The starting design is a nanobody, a single antibody domain with three binding loops (CDR1, CDR2 and CDR3) on a supporting framework. Its target is a spore coat protein from Paenibacillus, possibly just one domain of it. At the outset, modelling cannot place the nanobody on this target with any confidence. All structures and binding effects described here are computed, and experiments would be needed to confirm them.

Target sequence: MNASQMQPLTAKELEYISDSVSNEEMLLKLTAAALAVSQNPNIQNVIQSQLGTHEQHINQLIQAMQQHQALAPTQAH

Starting nanobody: QVQLVESGGGLVQPGRSLRLSCAASGYTYIIHYAAWYRQAPGKQRELVASIVNDGSTNYADSVKGRFTISRDNGKNTVYLQMNSLKPEDTAVYYCNVEARDYWGQGTQVTVSS

Folding the sequences together gives this model.
Amino acid sequence: MNASQMQPLTAKELEYISDSVSNEEMLLKLTAAALAVSQNPNIQNVIQSQLGTHEQHINQLIQAMQQHQALAPTQAH
Amino acid sequence: QVQLVESGGGLVQPGRSLRLSCAASGYTYIIHYAAWYRQAPGKQRELVASIVNDGSTNYADSVKGRFTISRDNGKNTVYLQMNSLKPEDTAVYYCNVEARDYWGQGTQVTVSS
């Protein structure tokens, strides 16, 4: 039987998610460098909050890709 | 939930080395940002070193060339190798994972003759 299953991510959706991960990883790297050179405690707190946001976004995007893997290709056709 | 346990501190003479470890448990994914901070008595907590998921590192000027941060993704463990220790390195060392505003008890490093 070819049961209808939840559709996996399209190639376009995977491309968007992959690009978003790359963008967030670059921002994480830049934000980490900014934190390391910051000397003002108030600015450091803001930068650290931004770091946490980028990490959260990366984890959410990876979870979306992992959910696609868990729904990995159903029977074609 | 995520828990952080720092270890490896101690009392050492100037010029010696210590290796700190931070074990993060409760994670089911790769740590993307990890850092070591230190706080000496009467001073504010300061960033010592950080590492991100692509291996890029940052160091405070006062420790460059002496300290090395590293990680083992398979065990969610972050390390700080501290060489050529100086009395001014005396502090409680804390690890920070995923930039959370969460601080454990830390591990005491004392560098004294």

Residues are numbered sequentially along each chain, without any antibody numbering scheme. Each mutant carries one or more swaps in the nanobody and is compared with the template, meaning the best design so far.

## Mutant 1: Y33N and A99Y

Combining Y33N in CDR1 with A99Y in CDR3 is predicted to be harmful. The first swap replaces an aromatic ring with a small polar amide, and the second puts a ring where there was only a methyl group. Neither the starting design nor the mutant has a reliable placement, so there are no contacts to explain the loss. The starting design remains the template.

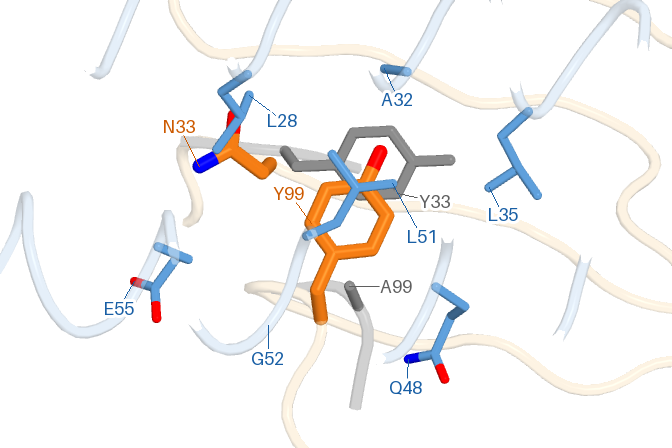
Swaps Y33N and A99Y with target residues including A32, L51 and E55; in the close-ups, old side chains are gray, new ones orange and target residues blue. These views use one predicted model apiece and draw its polar contacts as dashes; the discussion ignores those that don't recur across predictions.

## Mutant 2: E98K

The CDR3 swap E98K brings a predicted gain. The nanobody now settles into a defined position, where K98 rests against the target's E55 and makes a backbone hydrogen bond with it. A glutamate at 98 would bring negative charge close to that acidic residue, so reversing the charge plausibly removes a repulsion, although no salt bridge appears. E98K is carried forward in the new template.

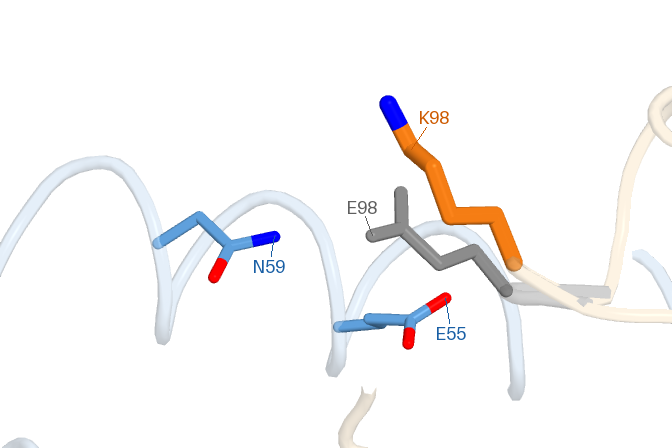
Swap E98K beside target residues E55 and N59.

## Mutant 3: Y33L and R100Q

With Y33L in CDR1 and R100Q in CDR3, predicted binding is much weaker. In the template, Y33 lies against the target's A32 and L51 and has a backbone hydrogen bond with target E55, while R100 makes no lasting contact. The mutant can no longer be placed reliably. Losing the ring is the likelier cause, since leucine is hydrophobic but shorter and not flat. The two swaps come together, however, so neither can be blamed alone, and both are dropped.

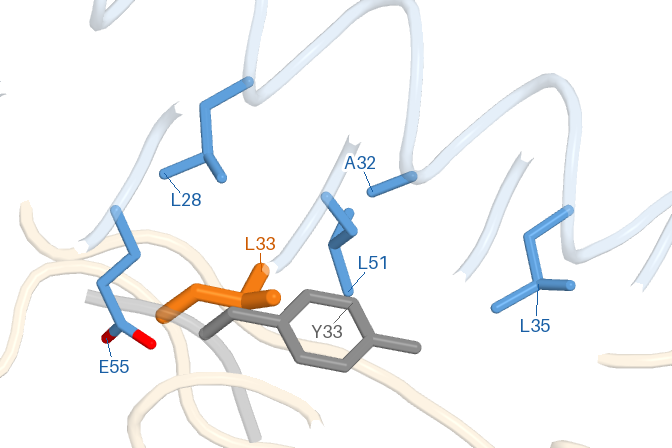
Swap Y33L among target residues L28, A32, L35, L51 and E55.

## Mutant 4: Y29G

Y29G, in CDR1, is predicted to be harmless, though it offers no gain. Y29 leans on the target's N59, and glycine, having no side chain, gives up that contact. The backbone hydrogen bond between the nanobody's K98 and target E55 also disappears. Since the outcome hardly moves, neither interaction seems essential here. A visible contact does not always contribute much. The template keeps Y29.

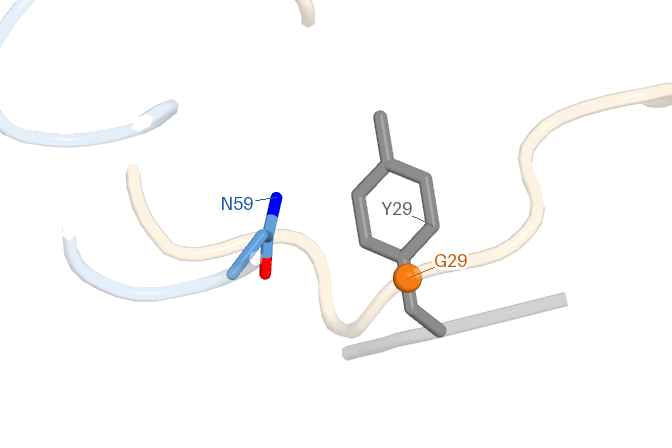
Swap Y29G next to target residue N59.

## Mutant 5: Y33M

On its own, Y33M is computed to be strongly unfavorable. The tyrosine's contacts with target A32, L51 and E55 give way to a model with no dependable binding position. Methionine is long and hydrophobic, but it is flexible and lacks a broad, flat face. This single swap shows that position 33 matters, and suggests that hydrophobic character is not enough there. The template is unchanged.

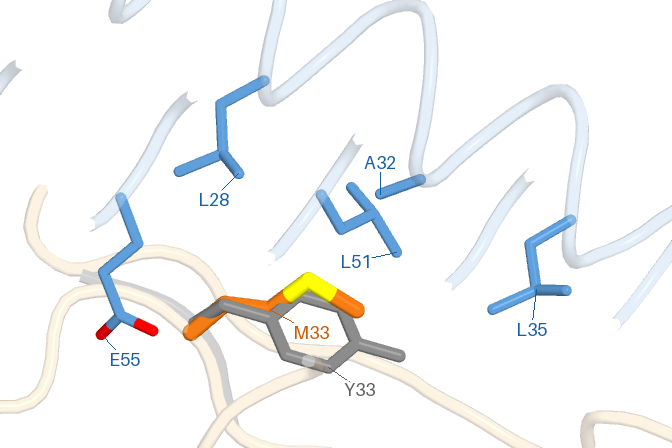
Swap Y33M shown with target residues L28, A32, L35, L51 and E55.

## Mutant 6: A99P

The CDR3 swap A99P gives a large predicted loss. A99 sits against the target's L51, whereas the proline mutant has no trustworthy placement. Proline restricts the backbone's shape and removes its amide hydrogen, either of which could disturb a short loop lying close to the target. Without a reliable structure, that explanation remains an inference. A99 stays.

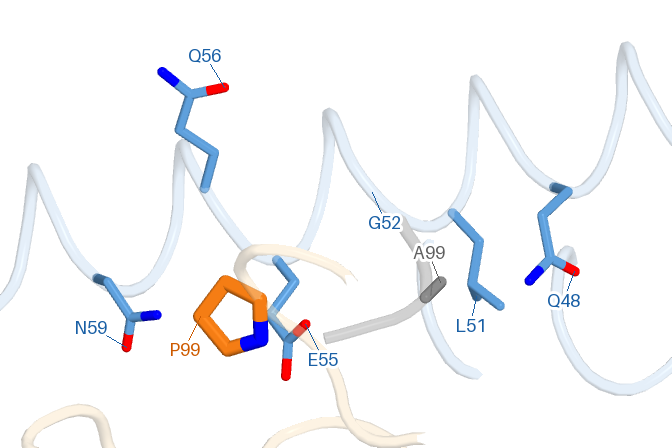
Swap A99P laid onto the template's pose, near target residues including Q48, L51, G52 and E55.

## Mutant 7: I30Q, Y33L and A99I

Together, I30Q and Y33L in CDR1 and A99I in CDR3 are expected to hurt badly. In the template, I30 only grazes the target's N59, Y33 meets target A32, L51 and E55, and A99 touches target L51. The mutant loses its defined position altogether. Removing the ring at 33 could be enough, and the branched isoleucine may also crowd a space that suits alanine, but these effects cannot be separated. None of the swaps is kept.

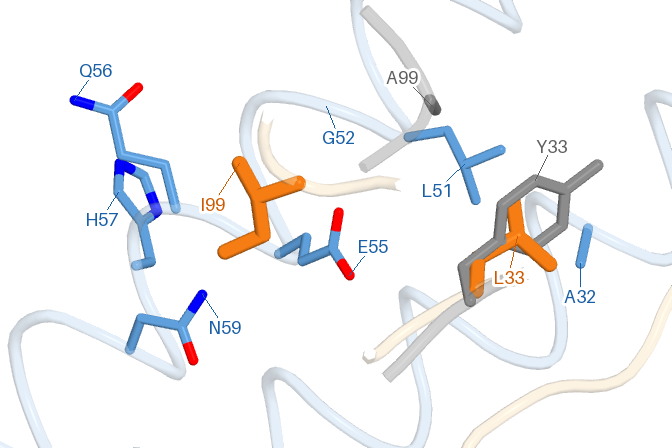
Swaps Y33L and A99I laid onto the template's pose, with target residues including A32, L51, G52 and E55.

## Mutant 8: N58F and R100N

Pairing N58F in CDR2 with R100N in CDR3 is predicted to be helpful. N58 touches the target's A33 and A36, while F58 lies over target A32 and A33. Alanines leave a low, nonpolar patch on a helix, which a flat ring can plausibly cover better than a polar amide. Position 100 has no steady contact before or after.

Elsewhere, the nanobody's N53 gains a hydrogen bond to target E25, and K98 loses its backbone hydrogen bond with target E55. The phenylalanine offers the more obvious explanation, but the gain belongs to the pair, and both swaps enter the template.

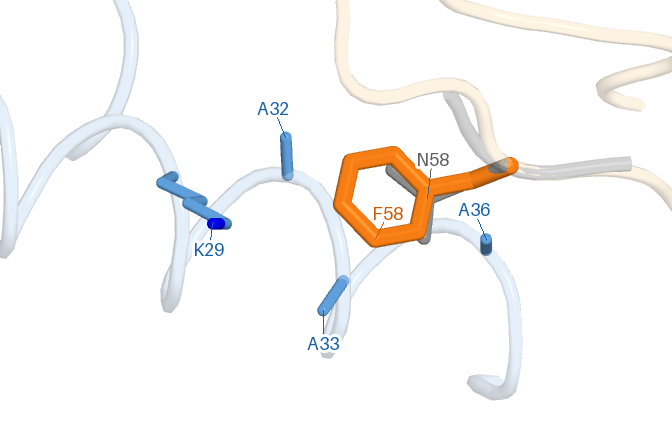
Swap N58F facing target residues K29, A32, A33 and A36.

## Mutant 9: Y33T

Predicted binding is far weaker with Y33T. The template's Y33 still spans the target's A32 and L51 and has its backbone hydrogen bond with target E55, but with threonine the nanobody cannot be positioned confidently. Threonine retains a hydroxyl group and is much too short to stand in for the ring. Like the methionine result, this points to a need for a large, flat side chain. The swap is discarded.

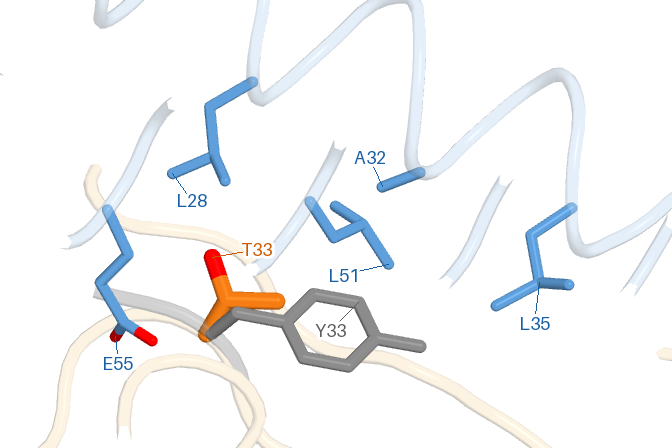
Swap Y33T laid onto the template's pose, with target residues L28, A32, L35, L51 and E55.

## Mutant 10: N53S and F58Y

The CDR2 swaps N53S and F58Y produce a predicted loss. N53 hydrogen bonds to the target's E25, and the shorter serine makes no lasting contact. Y58 keeps the phenylalanine's contacts with target A32 and A33 and also reaches target A36. The missing hydrogen bond is a reasonable suspect, although the tyrosine's hydroxyl could also be poorly suited to this nonpolar patch. The template retains N53 and F58.

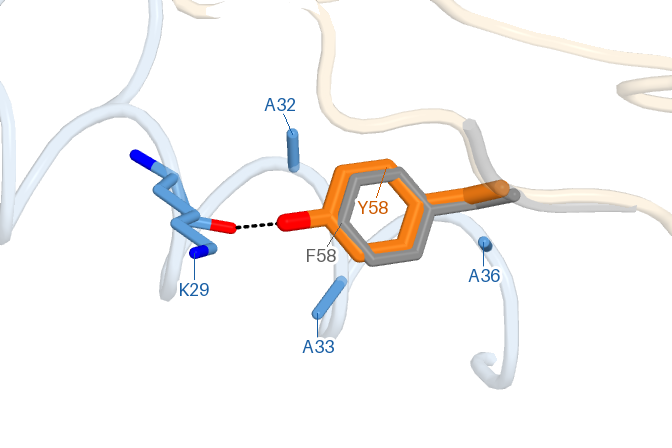
Swap F58Y over target residues K29, A32, A33 and A36.

## Mutant 11: I31V and F58R

I31V in CDR1 together with F58R in CDR2 is predicted to be very harmful. I31 only brushes the target's E55, whereas F58 covers target A32 and A33, and the mutant has no reliable binding position. Trimming isoleucine to valine is a modest change. Arginine brings a positive charge to a nonpolar patch near the target's K29, which is also positive, so it is the likelier cause, though it is not tested alone. Neither swap is adopted.

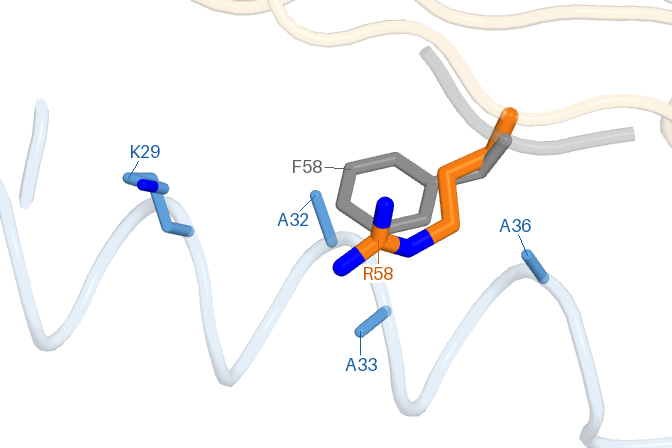
Swap F58R with target residues K29, A32, A33 and A36.

## Mutant 12: H32L

H32L, in CDR1, is computed to be favorable. H32 lies against the target's E55 and I58, with a hydrogen bond to target N59 and a backbone hydrogen bond with target E55. Leucine keeps the packing against E55 and I58 but neither hydrogen bond, and the neighboring Y33 loses its backbone bond with E55 too.

A nonpolar side chain of this length probably fits better against the target's I58 and the hydrocarbon part of E55. Hydrogen bonds at an interface must compete with bonds to water, so giving them up can cost little. L32 joins the template.

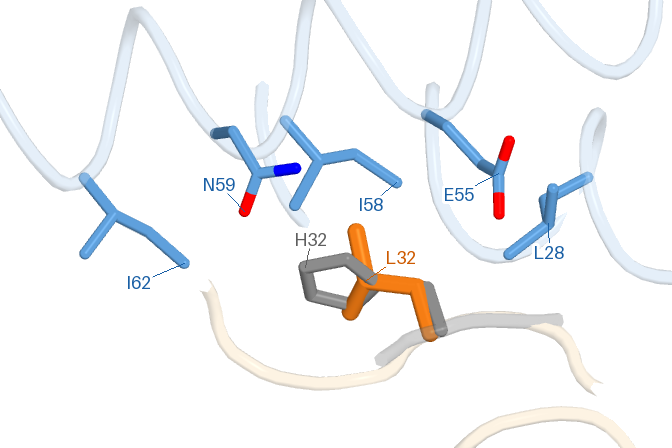
Swap H32L beside target residues including E55, I58 and N59.

## Mutant 13: V52I

The CDR2 swap V52I is predicted to be neutral. V52 touches the target's K29, and the longer isoleucine reaches target L28 as well. The nanobody's Y33 regains its backbone hydrogen bond with target E55, while its S56 stops packing against target K29. These changes may offset one another, or each may simply be small. The template keeps valine.

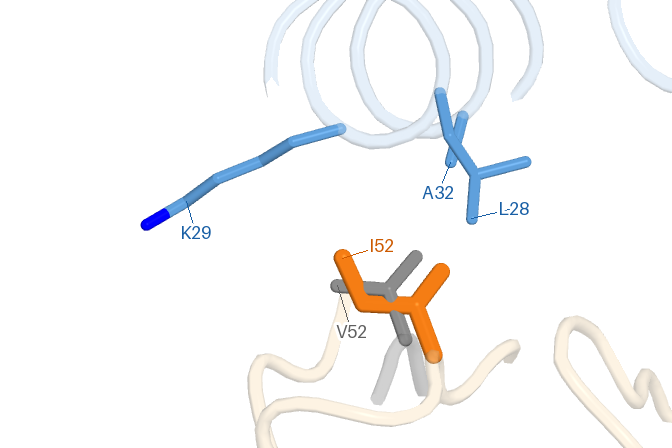
Swap V52I near target residues L28, K29 and A32.

## Mutant 14: Y33F, V52I and Y59W

With Y33F in CDR1 and V52I and Y59W in CDR2, predicted binding is stronger. F33 keeps the tyrosine's packing against target A32, L51 and E55, and the backbone hydrogen bond with E55 returns. I52 again extends to target L28, and S56 again loses its packing against target K29. W59 just grazes target A36, where Y59 had no steady contact.

Phenylalanine preserves the ring that the other substitutions at 33 remove, and the tyrosine's hydroxyl appears dispensable. V52I alone was neutral and already restored the backbone bond, so the gain probably involves Y33F, Y59W or the combination. All three swaps are carried forward.

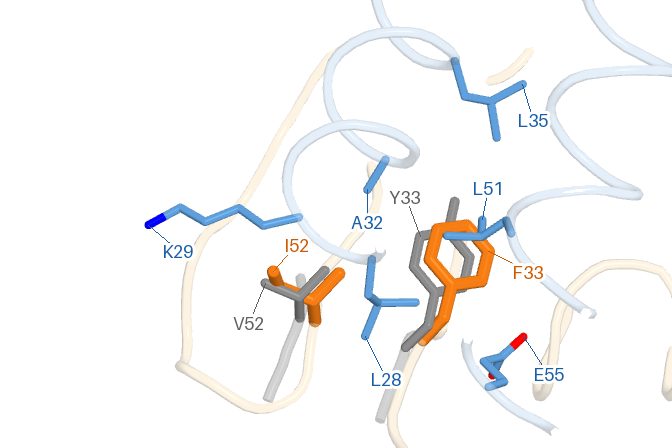
Swaps Y33F and V52I with target residues including L28, K29, A32, L51 and E55.

## Mutant 15: L32V

Shortening this CDR1 side chain with L32V is expected to hurt. Valine still touches the target's E55 and I58, as leucine does, but other contacts shift. The nanobody's F33 loses its packing against target A32 and E55, and its F58 loses the contact it has in the template with target A36. A new hydrogen bond from the nanobody's N96 to target Q48 does not make up the difference. The shorter side chain may change how the whole domain is seated, so L32 stays.

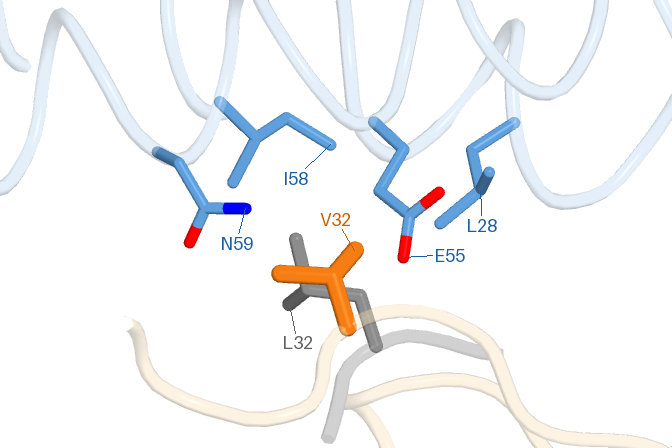
Swap L32V beside target residues L28, E55, I58 and N59.

## Mutant 16: F58L

F58L, in CDR2, leads to a large predicted loss. F58 stretches across the target's A32, A33 and A36, and with leucine the nanobody has no dependable placement. Leucine is nonpolar too, so the ring's breadth and shape seem to matter. Asparagine did allow a defined position in an earlier template, which means a ring is not required in every setting. The template keeps F58.

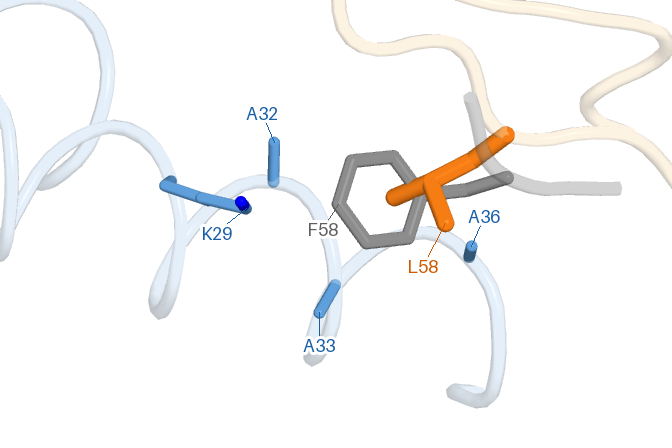
Swap F58L facing target residues K29, A32, A33 and A36.

## The resulting design

The best design overall is mutant 14, which differs from the start by H32L, Y33F, V52I, N58F, Y59W, E98K and R100N. Its predicted binding is far stronger than that of the starting design, although confidence in the modelled interface is only moderate.

Final nanobody: QVQLVESGGGLVQPGRSLRLSCAASGYTYIILFAAWYRQAPGKQRELVASIINDGSTFWADSVKGRFTISRDNGKNTVYLQMNSLKPEDTAVYYCNVKANDYWGQGTQVTVSS

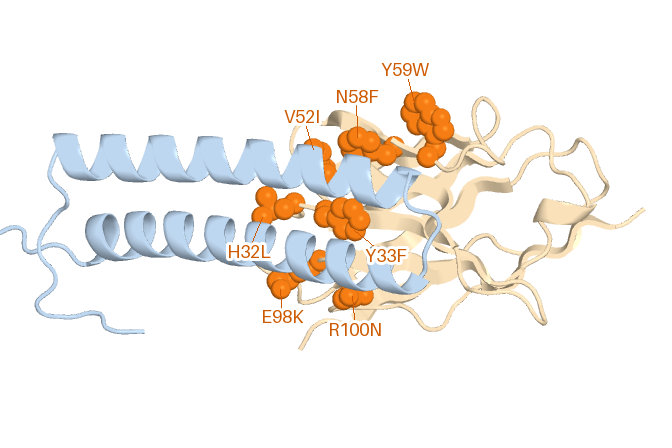
The whole final complex, with the target in pale blue, the nanobody in pale orange and the side chains that differ from the start as orange spheres.

## What this target wants

The predictions favor a binder that covers a largely nonpolar helical surface with flat rings. The best supported are at nanobody position 33, against target A32, L51 and E55, and position 58, over target A32, A33 and A36. Phenylalanine fills both in the best design. At nanobody position 32, leucine suits target E55 and I58 better than histidine or valine. In CDR3, lysine is preferred to glutamate at 98, beside the acidic E55, and a small alanine at 99 fits against target L51.

Polar contacts surround this core in the model. The nanobody's N53 hydrogen bonds to target E25, its D54 forms a salt bridge with target K29, and its S56 hydrogen bonds to the same lysine. From the framework, Y37 hydrogen bonds to target Q48 and L47 lies against target L35 and A36. None of these is tested in isolation. Nanobody positions 29 and 52 appear more forgiving.

The predictions argue most clearly against a nonaromatic side chain at 33, leucine at 58 and proline at 99, and more moderately against valine at 32 and glutamate at 98. Arginine at 58, serine at 53 and bulky residues at 99 also look best avoided, though each is seen only alongside other swaps.